# Nanobody changes against a DnaJ domain-containing protein

The target is a DnaJ domain-containing protein from Gammaproteobacteria.

Target sequence: MLNERRRQESGPAKPSEDLSTAEAYALLELKKGCSPEELKRAYRRMMNRYHPDKLASKGLPEEMMRIATEKTRKIKAAYEHLRQVHSTR

Starting nanobody, numbered sequentially along the chain: QVKLEESGGGLVQAGRSLRLSCAASEHISSDSVMGWFRQAPGKERESVAVINLINGRISYADSVKGRFTISRDNAKKTLYLQMNSLKPEDTAVYYCAALSIRNLRPDSWGQGTQVTVSS

A model of the two together, with the target as the first chain:
């Protein structure tokens, strides 16, 4: 059976910037269209959740502290990216 | 909630070996760190050996490097700790834990298994 390969329409591959935007929303546990206040609240929530200093007192292994540091870096980058996206809207 | 059950503890002479097992009631999310922790009387719990389930990275406490080996059998949902060249200072209750990377905190702890190393 031939059949044209009809993929579920997810649209064409999005530009790298759009993919980064979608990833940034997911990282902050946000949906598109969120308000600037929702963005700031999500950022603070994520930073508080992953803050390495608060986790150090819990006896977590160095691997978890390393993961927390990396997540914090990604969360900051996602926040800065979405701030730029929201400022051009 | 995943249940974790440790086994394999006991009384052994210094220099001998033990292998601890940790059986999980269901698959642990790959977005997790699993590992072994221990708590000696009068001391705080410390990490012994952990494995990052996303990238397979393994870390050991300095005090056990070269003597202990963590391993995992995903099909059996079991985590192991091979403990060689045991020393009296390894005496502790050993706990298995699964730590959520998303929450950066333990989601599940086992009940612990006693390891006692006599001189």
């Amino acid at each position: 059976m031939l059949n044209e390969r009809r993929r579920q329409e997810s649209g064409p591959a999005k530009p790298s910037e759009d993919l980064s935007t979608a990833e940034a929303y997911a990282l902050l546990e946000l949906k598109k269209g969120c308000s600037p206040e929702e963005l700031k609240r999500a950022y603070r929530r994520m930073m508080n959740r992953y803050h390495p200093d608060k986790l150090a007192s819990k006896g977590l292994p160095e691997e978890m502290m390393r993961i927390a540091t990396e997540k914090t870096r990604k969360i900051k980058a996602a926040y800065e990216h979405l701030r730029q996206v929201h400022s051009t809207r | 909630q995943v249940k974790l059950e440790e086994s394999g503890g006991g009384l052994v002479q210094a220099g001998r070996s033990l292998r601890l097992s940790c059986a999980a009631s269901e698959h642990i999310s790959s977005d997790s760190v699993m590992g072994w922790f221990r708590q000696a009387p009068g001391k705080e719990r410390e990490s012994v050996a952990v494995i990052n389930l996303i990238n397979g990275r393994i870390s050991y406490a300095d005090s056990v490097k070269g003597r202990f080996t963590i391993s995992r059998d995903n099909a059996k949902k079991t985590l192991y700790l091979q403990m060689n060249s045991l020393k009296p200072e390894d005496t502790a209750v050993y706990y298995c834990a699964a730590l959520s990377i998303r929450n950066l905190r333990p989601d599940s702890w086992g009940q612990g298994t006693q390891v006692t190393v006599s001189s």

All structures and binding effects here are computed predictions, and none has been measured in the laboratory.

## CDR3 and the target's helices

Step 1 makes V33A+S59N+L104M, in CDR1, CDR2 and CDR3 respectively. The starting nanobody has no reliable placement on the target, so the old residues have no assignable contacts. With these changes, predicted binding comes out much stronger, and this design becomes the parent for further changes. Met104 nestles against target Tyr50, Leu55, Leu60, Met64 and Ala68. Asn59 meets target Glu62, and Ala33 grazes target Met64. Flexible, unbranched methionine plausibly suits that hydrophobic patch, although the three changes share the credit.

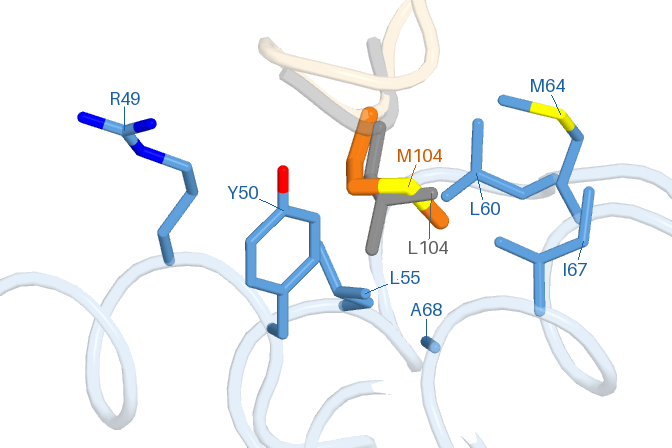
L104M, with the old side chain in gray, the new one in orange and target residues, including Tyr50, Leu55 and Met64, in blue. Dashes in these pictures mark polar contacts in a single prediction; the discussion ignores those that don't recur across predictions.

Step 2 is N59F+I101V+M104F. Besides the new Asn59 and Met104, it alters CDR3's Ile101, which lies against target Met64, Ile67 and Lys71. The combination is predicted to impair binding severely, and no dependable pose remains. Phenylalanine may be too rigid for the methionine site, while valine offers one carbon less to pack with.

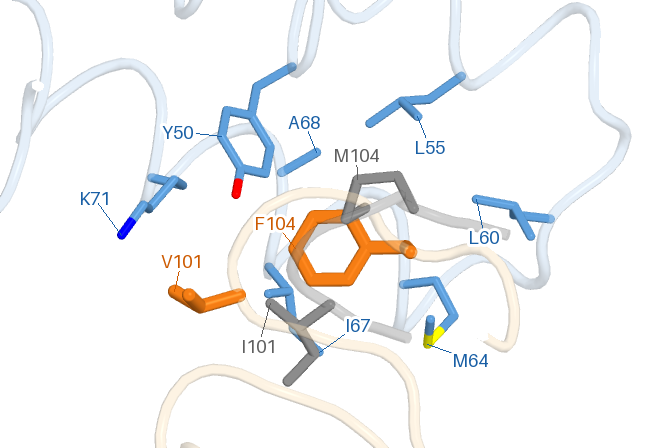
M104F and I101V near target Tyr50, Met64 and Ile67.

Step 3, N55K+L99S+M104K, replaces CDR2's Asn55, which has no lasting contact, CDR3's Leu99, which rests on target Met64, and Met104 in the hydrophobic patch. These changes are expected to weaken the complex greatly. The nanobody no longer settles on the target, probably because a charge and a small hydroxyl side chain are poor substitutes for nonpolar packing.

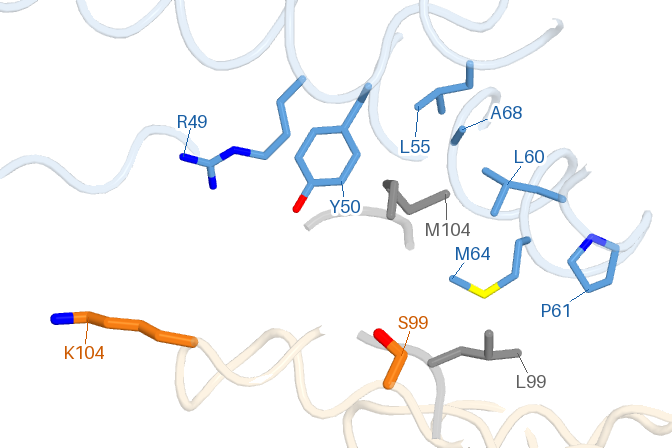
M104K and L99S overlaid on the parent's pose, near target Leu55, Leu60 and Met64.

Step 4, N59S+M104L+P106V, restores two starting residues in place of those touching target Glu62 and the patch. It also replaces CDR3's Pro106, which brushes target Leu60. The predicted binding call is a large loss, with the pose unresolved. This suggests that Asn59, Met104 or both matter to the first gain, though losing proline's rigidity could also contribute.

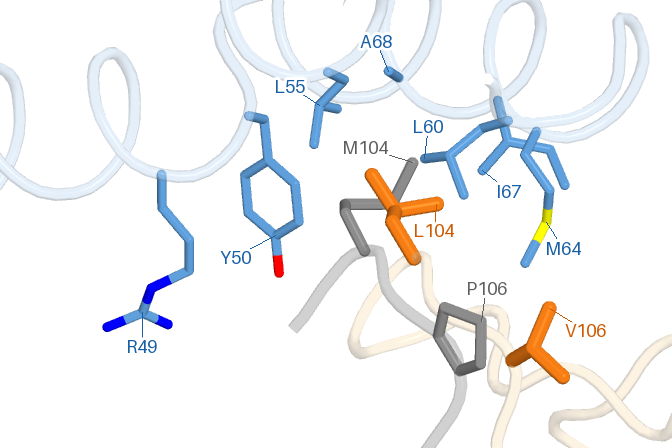
M104L and P106V near target Tyr50, Leu60 and Met64.

Step 5 is A33P+V50L+R102L. Ala33 grazes target Met64, and CDR2's Val50 sits on target Pro61. CDR3's Arg102 forms a salt bridge with target Glu29 while lying against the like-charged Arg49. Should these changes be adopted, the target is expected to be held far more weakly. No clear pose emerges. Leucine at 102 removes a possible repulsion but also the salt bridge, and the other replacements may distort or crowd their sites.

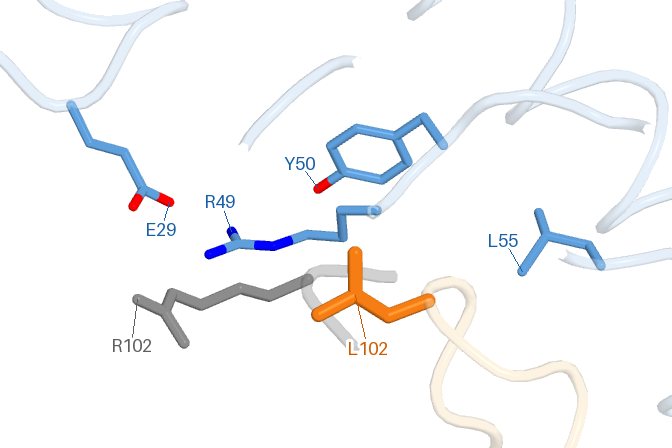
R102L overlaid on the parent's pose, near target Glu29, Arg49 and Tyr50.

Step 6, N59H+I101W+M104V, alters the residues that touch target Glu62, Ile67 and the hydrophobic patch. Computed binding comes out far weaker than for the parent, and the placement becomes uncertain. Tryptophan may overfill the site at 101, while short, branched valine probably lacks methionine's reach.

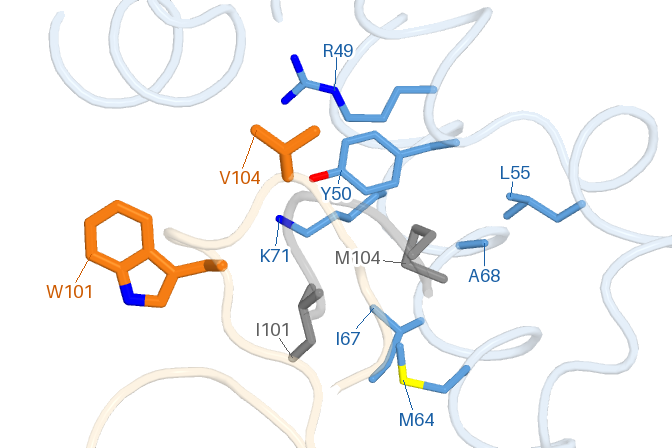
M104V and I101W overlaid on the parent's pose, near target Tyr50, Met64 and Ile67.

## Around target Pro61, Glu63 and Met64

Step 7, V50A+L99Y+I101V, replaces three nonpolar residues that together cover target Pro61, Met64, Ile67 and Lys71. The set is predicted to impair binding heavily and yields no trustworthy pose. I101V also features in step 2, making the shorter side chain a suspect, but neither step isolates it.

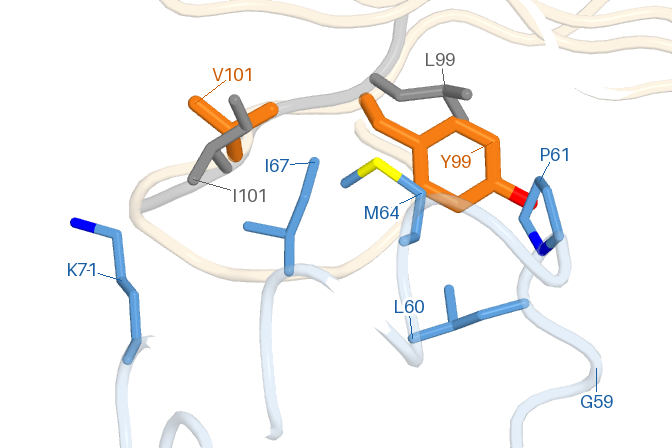
I101V and L99Y near target Pro61, Met64 and Ile67.

Step 8 is R57D+L99Y+P106V. CDR2's Arg57 lies against target Glu63 and Arg66, close to the latter's positive charge. Leu99 rests on target Met64, and Pro106 brushes Leu60. This set is expected to weaken the complex. The nanobody shifts, with Tyr99 still on target Met64 and Val106 skimming Pro61 and Met64. Asp57 ends up near target Glu70, apparently trading one like-charge pairing for another. Binder Ser47 and Val50 leave target Pro61, and binder Asn52 loses its hydrogen bond to Glu63, which may account for the decline.

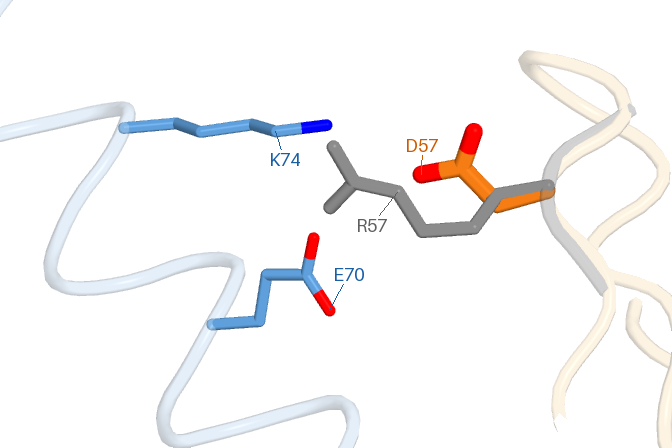
R57D near target Glu70 and Lys74, with the parent overlaid on the new pose.

Step 9, A33I+L99M+R105N, alters two neighbors of target Met64, along with CDR3's Arg105, which only skims target Leu60. The computed call is a large loss of binding, without a settled pose. Position 33 may have little room for a branched side chain, since the starting valine also goes with an uncertain placement.

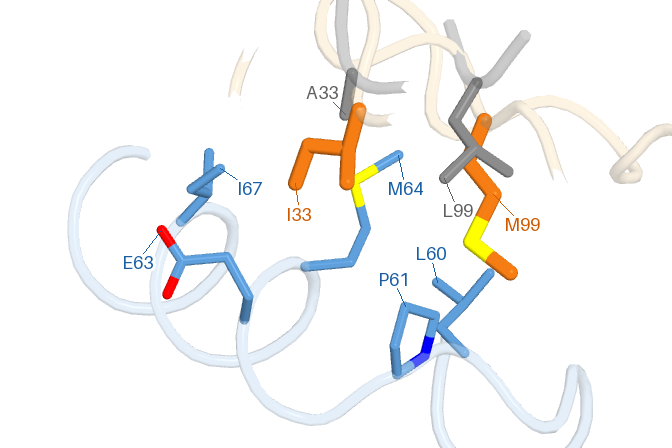
L99M and A33I near target Pro61, Glu63 and Met64.

Step 10 is A33H+N52Y+S100R. Ala33 and CDR3's Ser100 lightly touch target Met64, while CDR2's Asn52 hydrogen-bonds to target Glu63. If these changes are adopted, the predicted hold on the target is much weaker. The model finds no convincing arrangement. All three side chains grow, so crowding is plausible, and tyrosine is unlikely to reproduce the short amide's hydrogen bond.

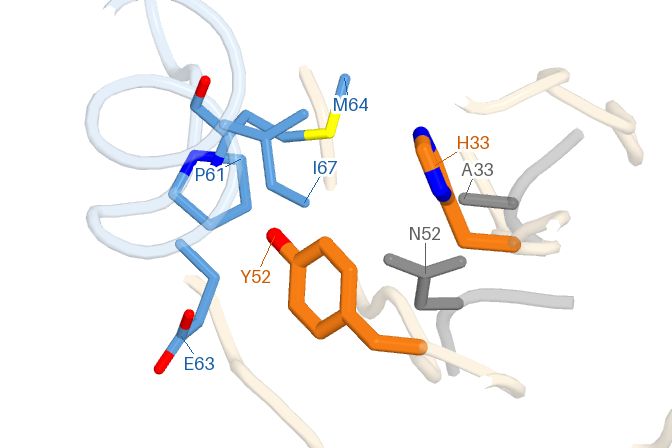
N52Y and A33H near target Glu63 and Met64.

## The rim and the neighboring loop contacts

Step 11, D31N+I54S+N103W, alters one residue in each CDR, none with a persistent target contact. Predicted binding comes out stronger than for the parent, and all three changes are carried forward. Trp103 now lies against target Arg49, and binder Leu99 additionally reaches target Pro61. Asn31 and Ser54 remain off the interface. An indole ring can pack well along arginine, making Trp103 the likeliest contributor, though indirect effects of the other two remain possible.

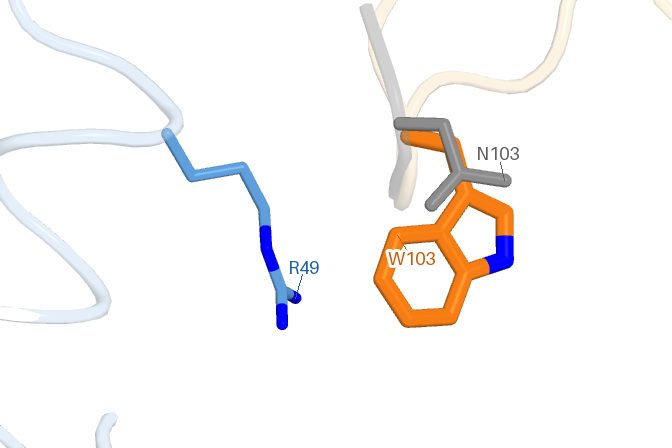
N103W beside target Arg49.

Step 12 is A33K+R57V+I101T. Ala33 borders target Met64, and Arg57 lies along Glu63 and Arg66. Ile101 touches target Met64, Ile67 and Lys71, and in this parent its backbone hydrogen-bonds to target Tyr50. The trio is predicted to impair binding sharply, leaving no reliable pose. Lysine and threonine bring polarity to a nonpolar surface, and valine probably cannot span arginine's contacts.

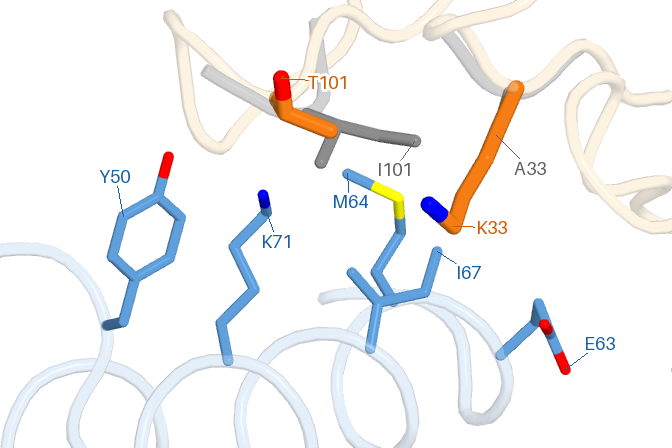
I101T and A33K overlaid on the parent's pose, near target Tyr50, Met64 and Ile67.

Step 13, N59D+S100F+W103V, replaces Asn59, now against target Glu62 and Glu63, Ser100 at the edge of target Met64, and Trp103 on target Arg49. The complex is expected to be much weaker, and its geometry is no longer defined. Aspartate would face two acidic residues, a likely repulsion. Phenylalanine may also crowd position 100, and the indole contact is given up.

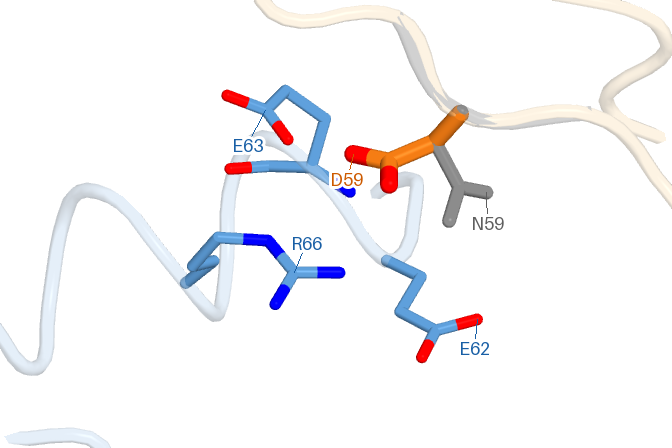
N59D overlaid on the parent's pose, near target Glu62, Glu63 and Arg66.

Step 14, R57K+N59S+S100T, makes modest substitutions at residues touching target Glu62, Glu63, Met64 and Arg66. The predicted call is a large loss, with no firm placement. The contacts do not single out a cause. N59S recurs from step 4, so serine may be too short to stand in for asparagine.

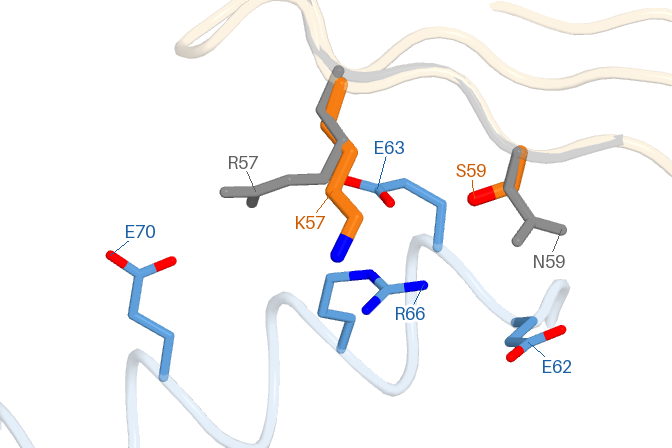
R57K and N59S overlaid on the parent's pose, near target Glu62, Glu63 and Arg66.

Step 15 is V50L+N52S+S100N. In this parent, Val50 touches target Pro61 and Glu63, Asn52 rests on Glu63, and Ser100 grazes Met64. Should the set be adopted, the target is predicted to be held far more loosely. No credible pose survives. As in step 5, leucine may be too large at 50, while serine at 52 may fall short of target Glu63.

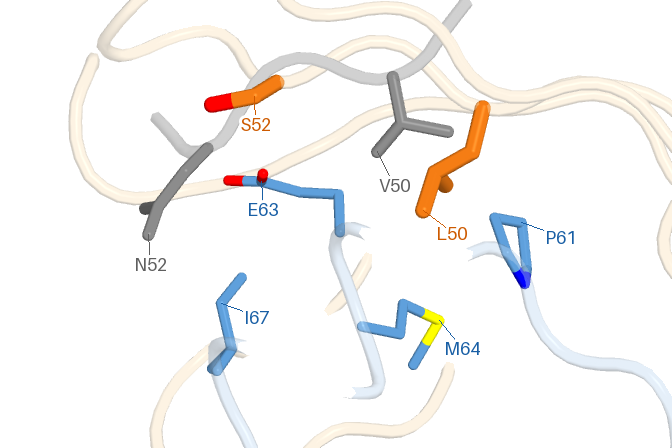
V50L and N52S near target Pro61 and Glu63.

## CDR3 and the residues flanking it

Step 16 is L99K+S100N+R102V. Leu99 covers target Pro61 and Met64, with Ser100 alongside. Arg102 pairs with target Glu29, and its backbone hydrogen-bonds to target Arg49 and Tyr50. Modelled binding comes out far weaker, with no consistent pose. Both replacements tried at 102 remove the salt bridge, which supports a role for it, although a charge at nonpolar position 99 could be just as costly.

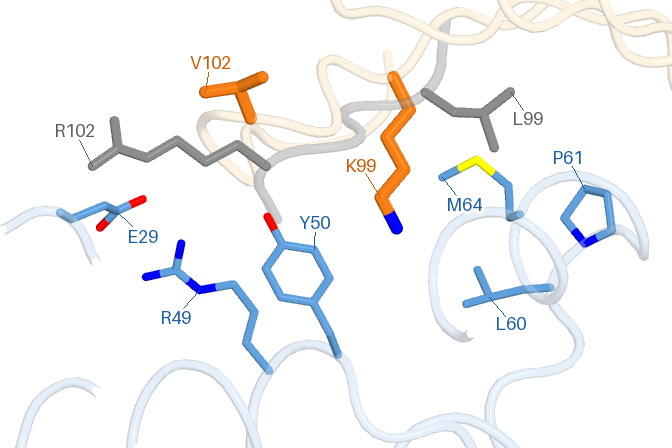
R102V and L99K overlaid on the parent's pose, near target Glu29, Pro61 and Met64.

Step 17, N59H+I101W+M104Y, puts rings in place of Asn59 by the target's glutamates, Ile101 on target Ile67, and Met104 in the patch. The changes are predicted to impair binding badly, and the pose is lost. N59H+I101W is shared with step 6, so that pair could explain both results whatever occupies 104.

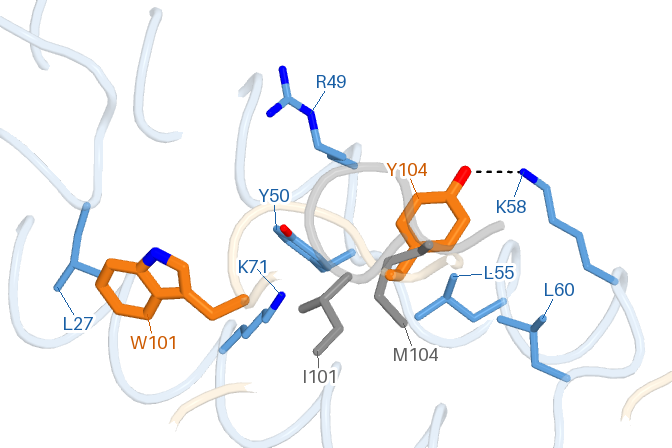
M104Y and I101W near target Tyr50, Leu55 and Lys71.

Step 18, S32T+M34L+V50A, replaces two CDR1 residues without lasting contacts, and Val50, which touches target Pro61 and Glu63. These changes are expected to strengthen the complex, and this design becomes the parent. Ala50 keeps only the Pro61 contact, while Thr32 and Leu34 stay off the target. Binder Ala33 now packs properly on target Met64, and Asn59 hydrogen-bonds to the backbone of target Glu63. In exchange, Ile101 loses its hydrogen bond to target Tyr50, and Met104 leaves Leu60.

A smaller residue at 50 may let this face sit closer, or the CDR1 changes may adjust the loop. V50A also appears in the unsuccessful step 7, so its effect cannot be judged apart from its companions.

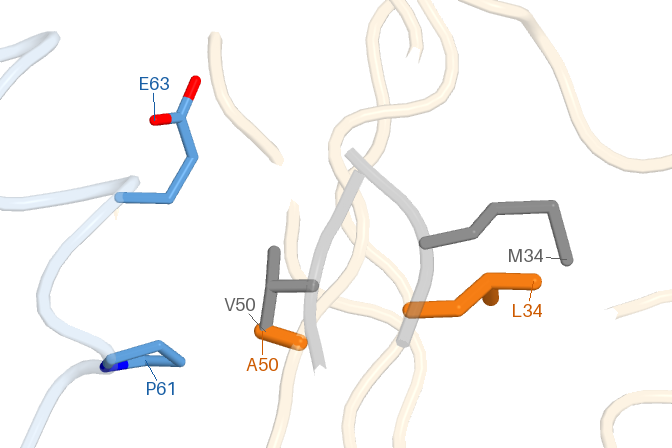
V50A and M34L, shown with target Pro61 and Glu63.

Step 19 is N52Y+W103D+M104K. Asn52 hydrogen-bonds to target Glu63, Trp103 lies on Arg49, and Met104 contacts target Tyr50, Leu55, Met64 and Ala68. The predicted binding call is a large loss, with no dependable pose. Aspartate could in principle pair with target Arg49, but any benefit is probably outweighed by a charge in the hydrophobic patch and the loss of Asn52.

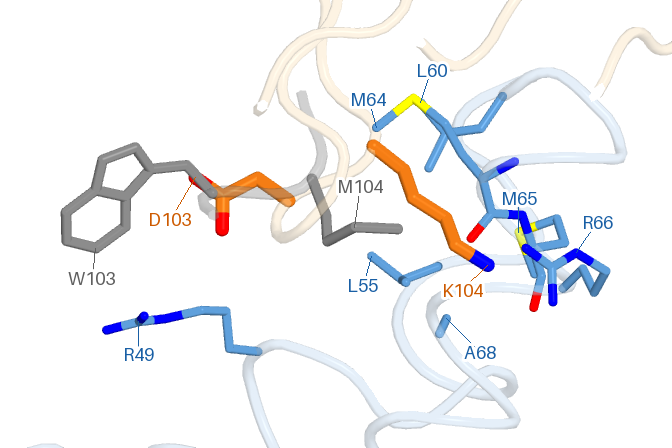
M104K and W103D overlaid on the parent's pose, near target Arg49, Leu55 and Met64.

## What the target wants from a binder

The best design comes from step 18 and carries D31N+S32T+V33A+M34L+V50A+I54S+S59N+N103W+L104M. Its predicted binding is far better than that of the start, and the modelled interface is moderately confident.

Final sequence: QVKLEESGGGLVQAGRSLRLSCAASEHISSNTALGWFRQAPGKERESVAAINLSNGRINYADSVKGRFTISRDNAKKTLYLQMNSLKPEDTAVYYCAALSIRWMRPDSWGQGTQVTVSS

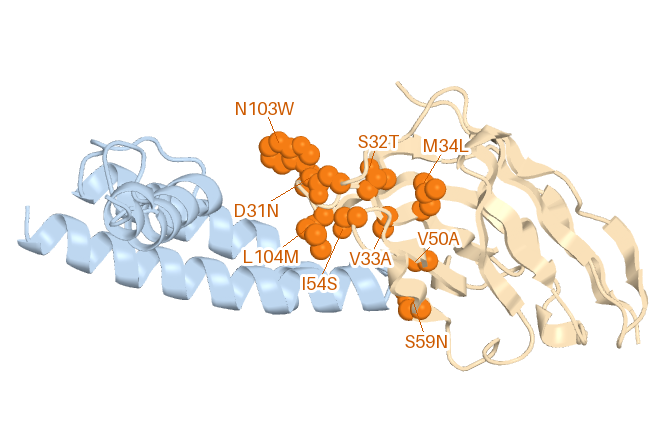
The whole final complex, with the target in pale blue, the binder in pale orange and side chains that differ from the start as orange spheres.

Since every step combines changes, preferences at single positions are inferences. The predictions favor a nonpolar center built from CDR3: flexible Met104 against target Tyr50, Leu55, Met64 and Ala68, Ile101 on target Ile67, and Leu99 over target Pro61 and Met64. Small side chains at binder positions 33 and 50 complete this surface, with framework Phe37 and Ser47 also meeting target Pro61.

Around that center, the predictions favor neutral amides at binder 52 and 59 for hydrogen bonds to target Glu63, and the long Arg57 along target Glu63 and Arg66. On the other side, they favor Arg102 for the salt bridge to target Glu29 and the broad ring of Trp103 on target Arg49.

They disfavor charged or small polar residues in the nonpolar center, aromatic rings at 101 or 104, and extra bulk at 33, 50 or 100. They also argue against acidic residues at 57 or 59, near the target's glutamates, and against giving up either interface arginine merely because a like charge lies nearby.